# Reshaping a minibinder for a NadR/Ttd14 AAA domain-containing protein

The target is a NadR/Ttd14 AAA domain-containing protein from Bacteroidota.

Target sequence: MIEKQIYVITGGPGFGKTLIVEELRQLGYNCSKEFARDLILSEQESGGEVLPWKNPKLFQQNILQKRVAFFDSVPAGASAFADRGIPDQLAFARYRGFGTPEILSEYSQKYRYAPLVFVTPPWPEIFVNDSIRTETFEEACRIHEIVVETYISLNYQIIELPLLPLKLRTKYLLENLLNFENDAN

Starting binder: MSRLKGPKKSLREALEEFAGFLPPDGPTEETLEEDVADLRAHGYTEEELREFRAIYERRYFAAF

Computed backbone of the complex, before any changes:
């Protein structure tokens, strides 16, 4: 059987992913940081310049290294959740118009997550409404589409989480995970 | 020195046209300021420039 211990949680921005990951963490699961946000915050706090608008190439390189380090840190037989994965970097490169960077494609093939990828689908009612126009929601939907297409092209199975309150979304995720692991045993 | 061709166009059309001039390492604050200066020279208003900055930042500088 395949190593199936690191489950990716992803989707477009603003569709509730952070709350699900935090609930899983509070339940005791090993969950990665969201490395892009974490790097920005730490660089801004330290006065560093590894930022998307200053050094985009170095920024992407550092994020890739952090995702690989998390992947390698999970012991054989252990389970974990990744708050986005290496294929998310491919998807965002495509969204930004940078094509398919060879290193990201190579690493996406080399570092294989569990076959189930959990996705928070577009949800207008919870999307941030702080004066953001319809086109901002449309941008999040476009990112969502590219993320899903990218994971499918890498032969992952997409599990879309239902448009339900947080506790029920998390329950749905864990039920699918449990069913998958029971079938694999 | 405007790299935009033709009459004044929508901010999103301008963004796509500028994408053809991006350096290999990708967009930065410097390329944003170059594009904004180009738009200003092409007759865009300060309100339009502010909107263009927001679109640019969401497209290129969001961290996901």
């Amino acid at each position: 059987m395949i190593e199936k211990q690191i489950y990716v949680i992803t989707g477009g921005p603003g569709f509730g992913k952070t709350l699900i990951v935090e609930e899983l963490r509070q339940l005791g699961y090993n969950c990665s940081k969201e490395f892009a946000r974490d790097l920005i915050l730490s660089e801004q706090e330290s006065g560093g310049e590894v930022l998307p608008w200053k050094n985009p190439k170095l920024f992407q390189q550092n994020i890739l290294q952090k995702r690989v380090a998390f992947f390698d840190s999970v012991p054989a037989g252990a389970s974990a959740f990744a708050d986005r994965g290496i294929p998310d970097q491919l998807a965002f490169a495509r969204y930004r118009g940078f094509g398919t960077p060879e290193i990201l494609s190579e690493y996406s093939q080399k570092y294989r997550y569990a076959p189930l990828v959990f996705v928070t689908p577009p949800w207008p009612e919870i999307f941030v409404n702080d004066s953001i126009r319809t086109e901002t929601f449309e941008e999040a939907c476009r990112i969502h589409e590219i993320v899903v297409e990218t994971y499918i092209s890498l032969n992952y199975q997409i599990i879309e989480l239902p448009l339900l309150p947080l506790k029920l979304r998390t329950k749905y995720l864990l039920e699918n995970l449990l069913n998958f692991e029971n079938d694999a045993n | 020195m405007s790299r935009l061709k033709g009459p004044k166009k929508s901010l999103r059309e301008a963004l796509e046209e500028f994408a053809g001039f991006l350096p290999p390492d990708g967009p930065t604050e410097e390329t944003l300021e170059e594009d904004v200066a180009d738009l200003r020279a092409h007759g865009y208003t300060e309100e339009e420039l502010r909107e263009f900055r927001a679109i640019y930042e969401r497209r290129y500088f969001a961290a996901f």

All structures and outcomes here come from computer prediction, so real binding may differ.

## Alanine 63 to tryptophan

Is mutating the binder's alanine 63 to tryptophan a gain, a loss or neutral for binding?

Neutral, as predicted against the baseline, the best design so far. This loop alanine rests against target Ala36 and Ile40. Tryptophan also reaches target residues including Pro52, Phe59 and Phe92, yet the wider contact brings no clear benefit. The starting design remains the baseline.

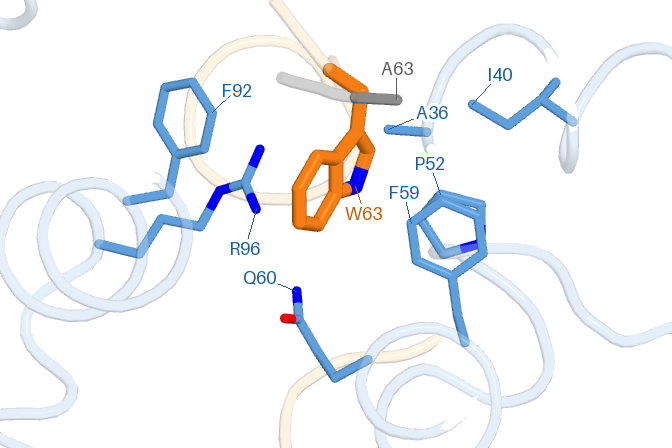
Alanine 63 (old side chain, gray) to tryptophan (new, orange), with target residues in blue, including Ala36, Ile40 and Phe92. Throughout, dashed lines are the polar contacts of just the one model drawn; a bond that most other predictions lack is treated as absent in the text.

## Leucine 22 to alanine

How does leucine 22 to alanine compare with the baseline?

It probably outperforms it, and is carried forward. In this binder loop, leucine only grazes target Phe98, whereas alanine settles against it, perhaps because a smaller group allows a closer approach. The gain comes even though binder Ala62 loses its backbone hydrogen bond to target Arg96.

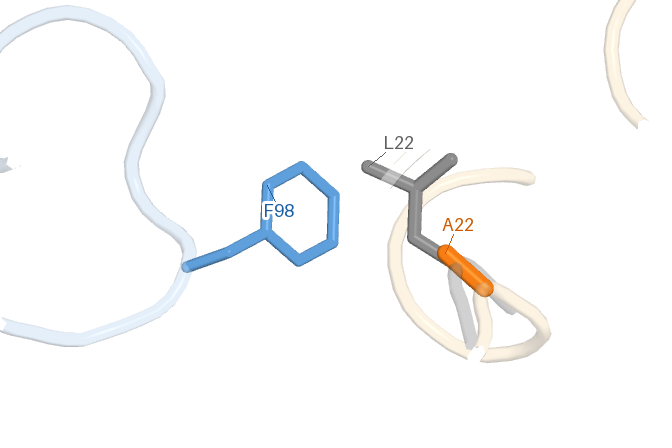
Leucine 22 to alanine, beside target Phe98.

## Proline 24 to lysine

What change in binding is expected from proline 24 to lysine?

None. Either residue merely brushes target Phe98 from the binder's loop. Binder Arg58 picks up contact with target Thr136, to no evident advantage, and the baseline stands.

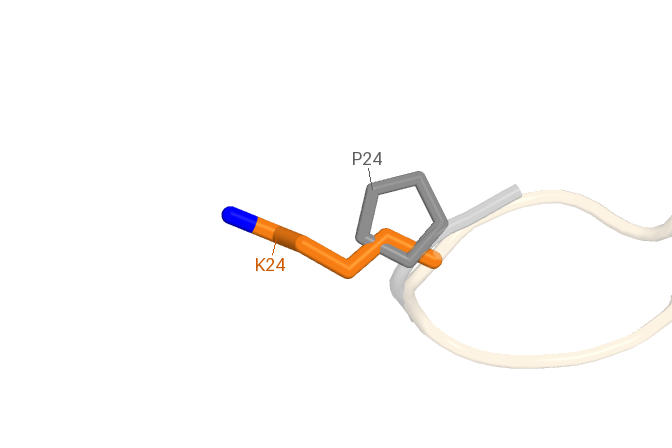
Proline 24 to lysine, with no target residue near enough to draw.

## Tyrosine 60 to alanine and alanine 63 to tryptophan

Do tyrosine 60 to alanine and alanine 63 to tryptophan together improve recognition of the target?

No, predicted recognition worsens sharply, and the variant has no reliable placement on the target. In the baseline, Tyr60 of the binder's third helix lies against target Arg96 and Phe98, while binder Ala63 touches target Phe59. Neither mutation can be blamed alone, and the pair is set aside.

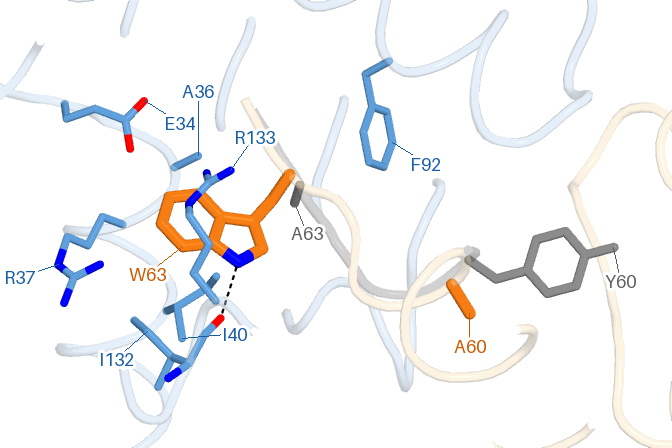
Tyrosine 60 to alanine and alanine 63 to tryptophan, with target residues including Ile40, Phe92 and Arg133.

## Glutamate 29 to lysine

What would you expect glutamate 29 to lysine to do to binding strength, if anything?

Probably weaken it. Glutamate, in the binder's second helix, packs against target Trp53 and Lys54 and forms a salt bridge with the latter. Lysine keeps only the backbone hydrogen bond to Trp53. Placing a positive charge near another plausibly explains the loss, and glutamate stays.

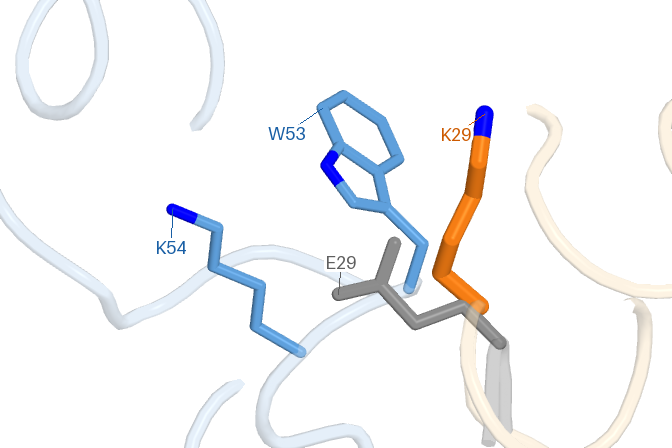
Glutamate 29 to lysine, near target Trp53 and Lys54.

## Arginine 12 to lysine

Would you label arginine 12 to lysine a gain, a loss or neutral?

Neutral, by prediction. Arg12, in the binder's first helix, pairs with target Glu139 in the starting design but has no consistent target contact in the present baseline. Lysine keeps the charge and makes no lasting contact either. The baseline is unchanged.

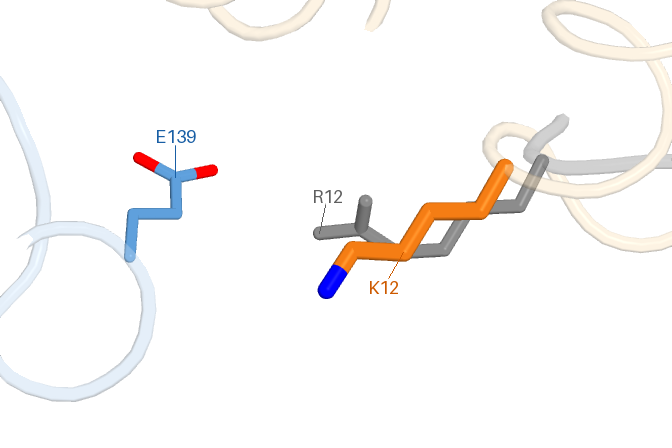
Arginine 12 to lysine, with target Glu139.

## Tyrosine 56 to arginine

How does the tyrosine 56 to arginine variant measure up to the baseline?

It probably underperforms by a wide margin, and no dependable complex emerges. Tyr56, in the binder's third helix, makes no steady target contact here, so the contacts do not explain the drop. Its ring may support the binder's own fold, and it is retained.

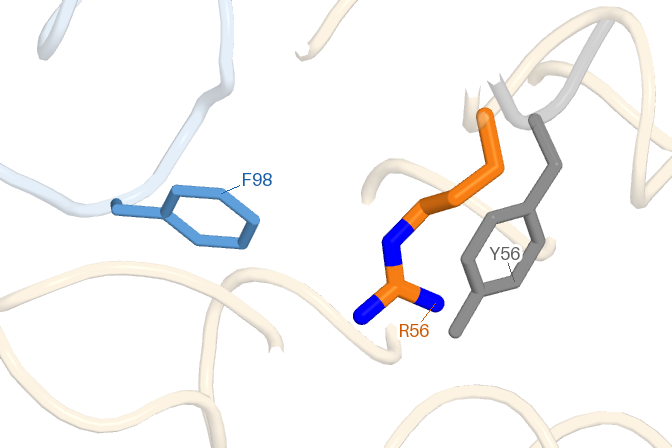
Tyrosine 56 to arginine, with target Phe98.

## Phenylalanine 61 to tyrosine

Which word describes the predicted binding consequence of phenylalanine 61 to tyrosine?

Decline. Both rings pack against target Trp53 from the binder's third helix, so no lost contact accounts for it. The added hydroxyl may be costly to bury in a nonpolar spot. Phenylalanine stays.

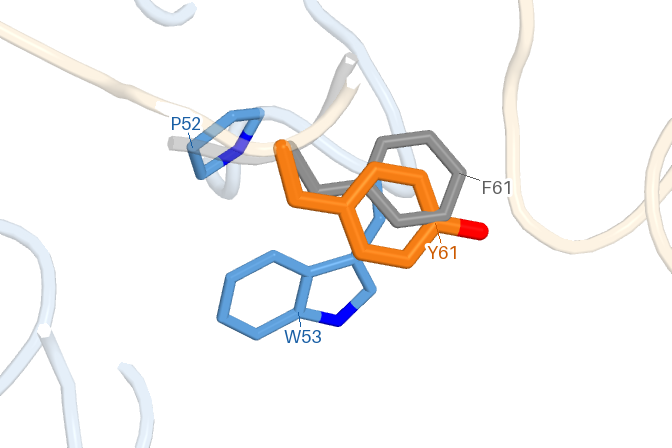
Phenylalanine 61 to tyrosine, beside target Pro52 and Trp53.

## Tyrosine 60 to phenylalanine

Does tyrosine 60 to phenylalanine confer better recognition?

No; predicted recognition is essentially unaffected. Phenylalanine still lies against target Arg96 and Phe98. Its backbone hydrogen bond to Arg96 disappears, while binder Arg59 gains a bond to that residue's backbone. The hydroxyl seems dispensable, but the baseline is not replaced.

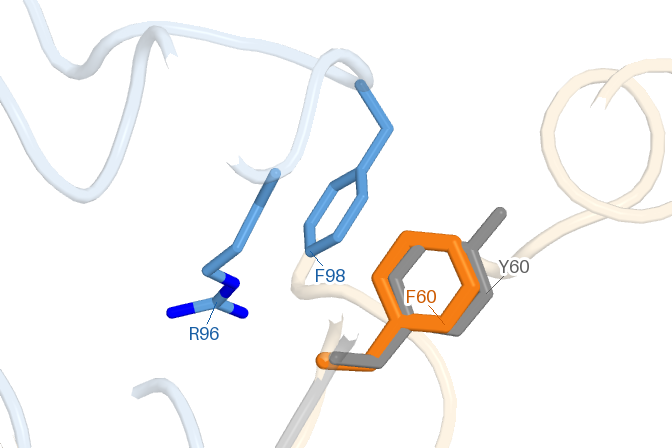
Tyrosine 60 to phenylalanine, beside target Arg96 and Phe98.

## Alanine 63 to tryptophan and phenylalanine 64 to aspartate

What should alanine 63 to tryptophan with phenylalanine 64 to aspartate do to binding strength?

Probably strengthen it, and both mutations enter the baseline. At the binder's tail, Ala63 packs only against target Phe59, whereas tryptophan also reaches Ala36, Arg37, Ile40, Pro52, Ile132 and Arg133. Binder Phe64 lies against target Arg84, Phe92 and Ile143. Aspartate instead forms a salt bridge with target Arg67 and a backbone hydrogen bond to Arg84, still touching Phe92.

An acid plausibly suits this arginine-lined site, and may help seat the tryptophan, although this comparison cannot divide the credit.

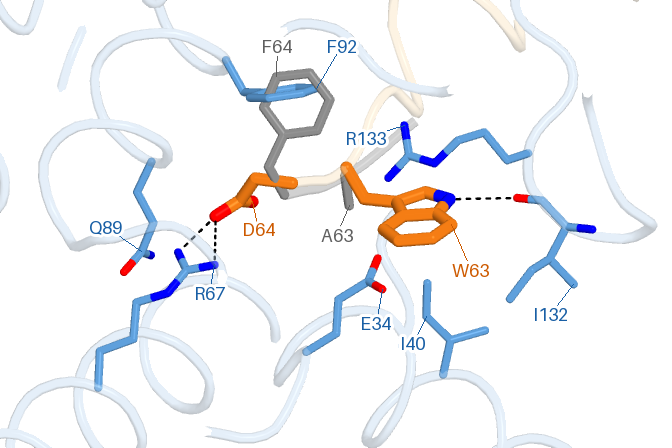
Alanine 63 to tryptophan and phenylalanine 64 to aspartate, with target residues including Ile40, Arg67 and Phe92.

## Alanine 62 to glycine

Does alanine 62 to glycine count as a gain, a loss or neutral?

A predicted loss. Glycine preserves the backbone hydrogen bond to target Arg96 but gives up alanine's packing against target Phe92 and Tyr95. Binder Ala19 and Ala22 also come away from target Phe98. The methyl group likely fills space and steadies the tail, so alanine stays.

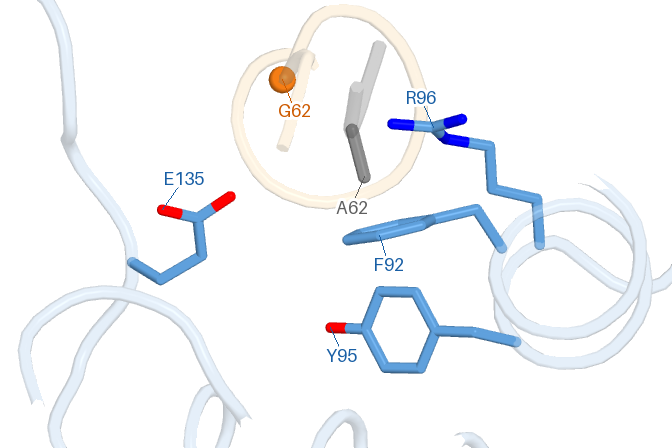
Alanine 62 to glycine, near target Phe92, Tyr95 and Arg96.

## Tyrosine 60 to alanine

How does tyrosine 60 to alanine fare against the current baseline?

It probably outperforms it, and is adopted. Alanine keeps the contact with target Phe98, and binder Tyr56 now reaches that ring too, perhaps using the freed space. Binder Asp25 gains a salt bridge with target Lys57, while binder Glu29 loses its own with target Lys54.

This variant differs from the earlier, poorly scoring one carrying Ala60 and Trp63 only in having aspartate instead of phenylalanine at position 64. In this setting, then, the binder's Asp64 makes a large predicted difference.

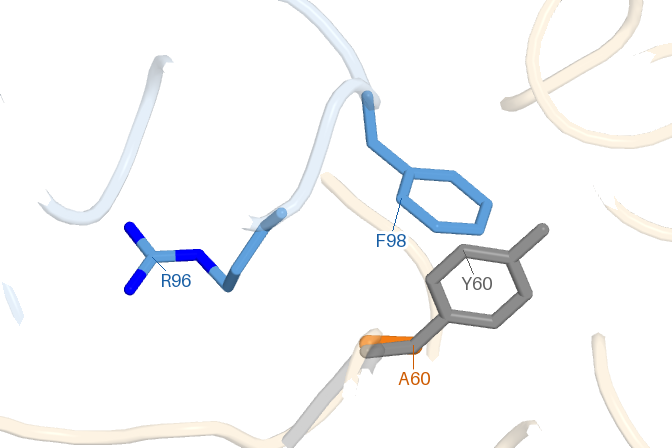
Tyrosine 60 to alanine, beside target Arg96 and Phe98.

## Alanine 19 to glutamate and alanine 60 to glutamate

What is expected for binding when alanines 19 and 60 both become glutamate?

Decline, and a steep one, with no trustworthy binding arrangement. These alanines, in the binder's first and third helices, both touch target Phe98. Crowding that nonpolar ring with acids is a likely cause, though their separate effects are unknown. Both alanines stay.

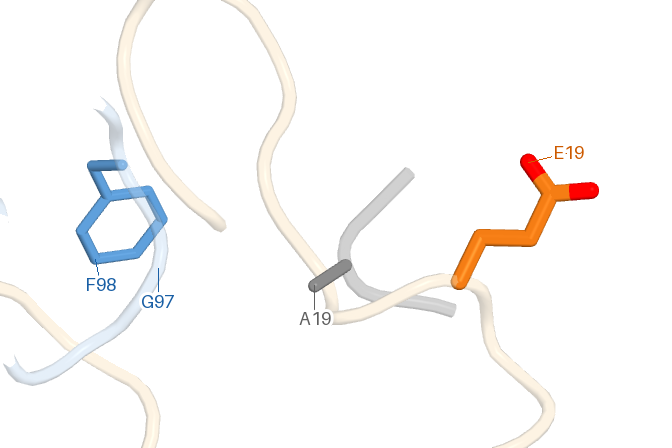
Alanine 19 to glutamate, near target Gly97 and Phe98.

## Phenylalanine 61 to tryptophan and aspartate 64 to tryptophan

Is recognition improved by phenylalanine 61 to tryptophan together with aspartate 64 to tryptophan?

No, predicted recognition becomes far worse, and the binder cannot be placed with confidence. In the baseline, binder Phe61 fits against target Pro52 and Trp53, and binder Asp64 pairs with target Arg67. Extra bulk, the missing charge or both could be responsible. Neither mutation is kept.

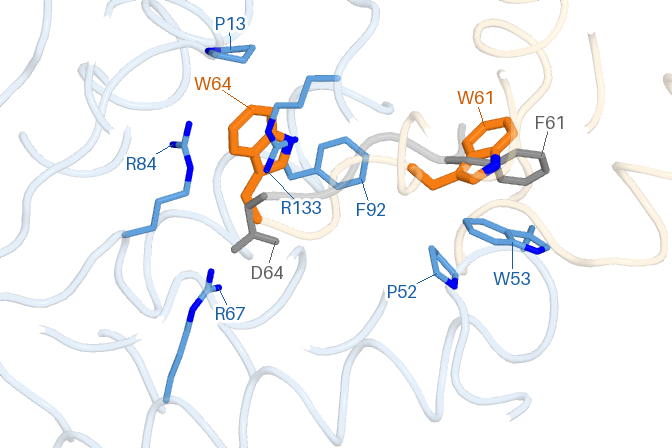
Phenylalanine 61 and aspartate 64 to tryptophan, with target residues including Trp53, Arg67 and Arg84.

## Glycine 26 to methionine

What effect on binding strength would you expect from glycine 26 to methionine?

It probably weakens it greatly. Glycine scarcely touches target Pro56, while methionine packs against both Pro56 and Lys57. However, binder Ala19, Ala22 and Tyr56 all lose target Phe98, and binder Arg59 approaches the like-charged target Arg142. The new side chain may distort the loop or displace the binder, so glycine stays.

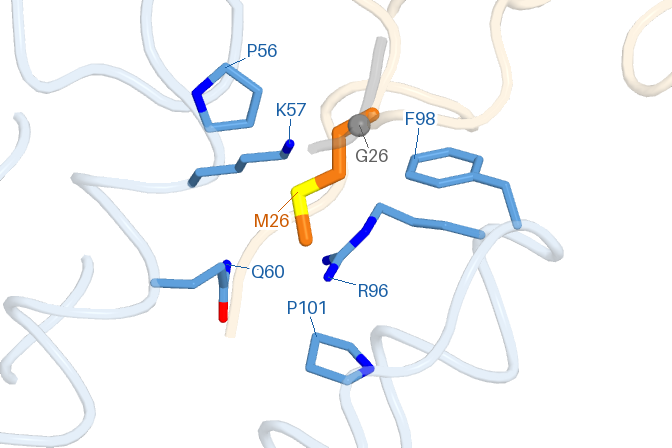
Glycine 26 to methionine, with target residues including Pro56, Lys57 and Phe98.

## Arginine 58 to glycine

Gain, loss or neutral: which fits arginine 58 to glycine?

A large predicted loss, leaving no credible docked structure. Binder Arg58 lies against target Thr134 and forms a salt bridge with target Glu139. Glycine can do neither and may also loosen the third helix. The baseline holds.

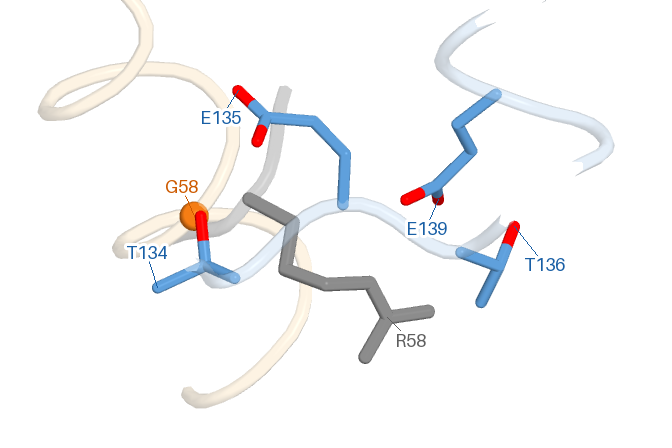
Arginine 58 to glycine, with target Thr134, Glu135, Thr136 and Glu139.

## Threonine 28 to glutamine and aspartate 64 to tryptophan

How does threonine 28 to glutamine with aspartate 64 to tryptophan compare with the baseline?

It probably falls far short, and its position on the target is uncertain. In the baseline, the binder's loop residue Thr28 rests on target Pro56 and its Asp64 pairs with target Arg67. Both variants with Trp64 fare badly, casting suspicion on that mutation, but neither tests it alone. The pair is dropped.

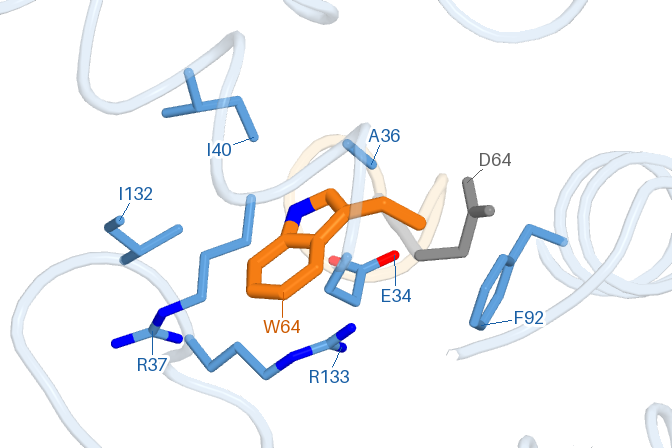
Aspartate 64 to tryptophan, with target residues including Arg37, Phe92 and Arg133.

## Alanine 19 to phenylalanine and phenylalanine 61 to lysine

What verdict sums up predicted binding after alanine 19 to phenylalanine and phenylalanine 61 to lysine?

Decline, by a wide margin. Binder residue 19 trades target Phe98 for Arg96 and Gly97, while binder Lys61 keeps target Trp53 but loses Pro52. Binder Ala22 and Thr28 lose their packing, and binder Glu29 its backbone hydrogen bond to Trp53. The binder appears to shift, through either mutation or both, and neither is retained.

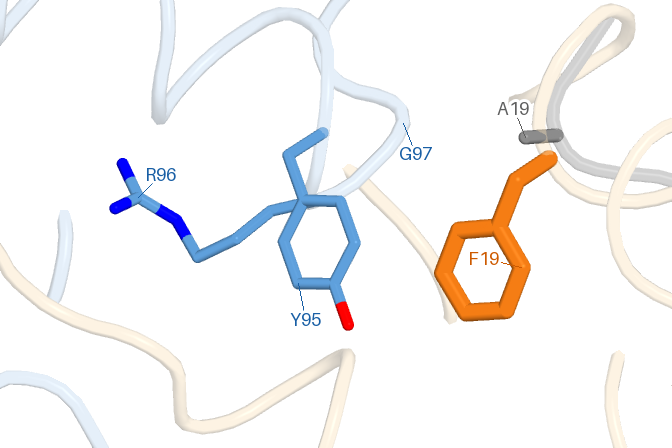
Alanine 19 to phenylalanine, with the old binder laid onto the new pose near target Tyr95, Arg96 and Gly97.

## The resulting design and the target's preferences

The best design carries leucine 22 to alanine, tyrosine 60 to alanine, alanine 63 to tryptophan and phenylalanine 64 to aspartate. It is predicted to bind far better than the starting design, with a confidently modelled interface.

Final binder: MSRLKGPKKSLREALEEFAGFAPPDGPTEETLEEDVADLRAHGYTEEELREFRAIYERRAFAWD

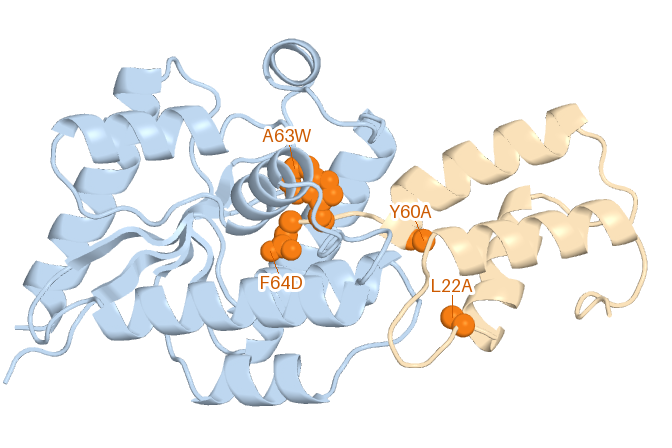
The whole final complex, with the target pale blue, the binder pale orange and side chains that differ from the start as orange spheres.

At the binder's tail, the predictions favor Asp64 pairing with target Arg67, together with Trp63 packed among target Ala36, Arg37, Ile40, Pro52 and Phe59. Binder Ala62 supplies a methyl group against target Tyr95, and binder Phe61 a plain aromatic ring against target Pro52 and Trp53.

Around target Phe98, they favor small nonpolar residues at binder positions 19, 22 and 60, alongside binder Pro27 and Tyr56, with Ala60 helping when Trp63 and Asp64 are both present. Elsewhere, charges should complement the target's: binder Arg58 opposite Glu139, and binder Asp25 and Glu29 near Lys57 and Lys54.

The predictions disfavor binder mutations to methionine at 26, lysine at 29, arginine at 56, tyrosine at 61, and glycine at 58 or 62. Acids flanking target Phe98 and tryptophan at binder position 64 also look unfavorable, though they appear only in paired mutations.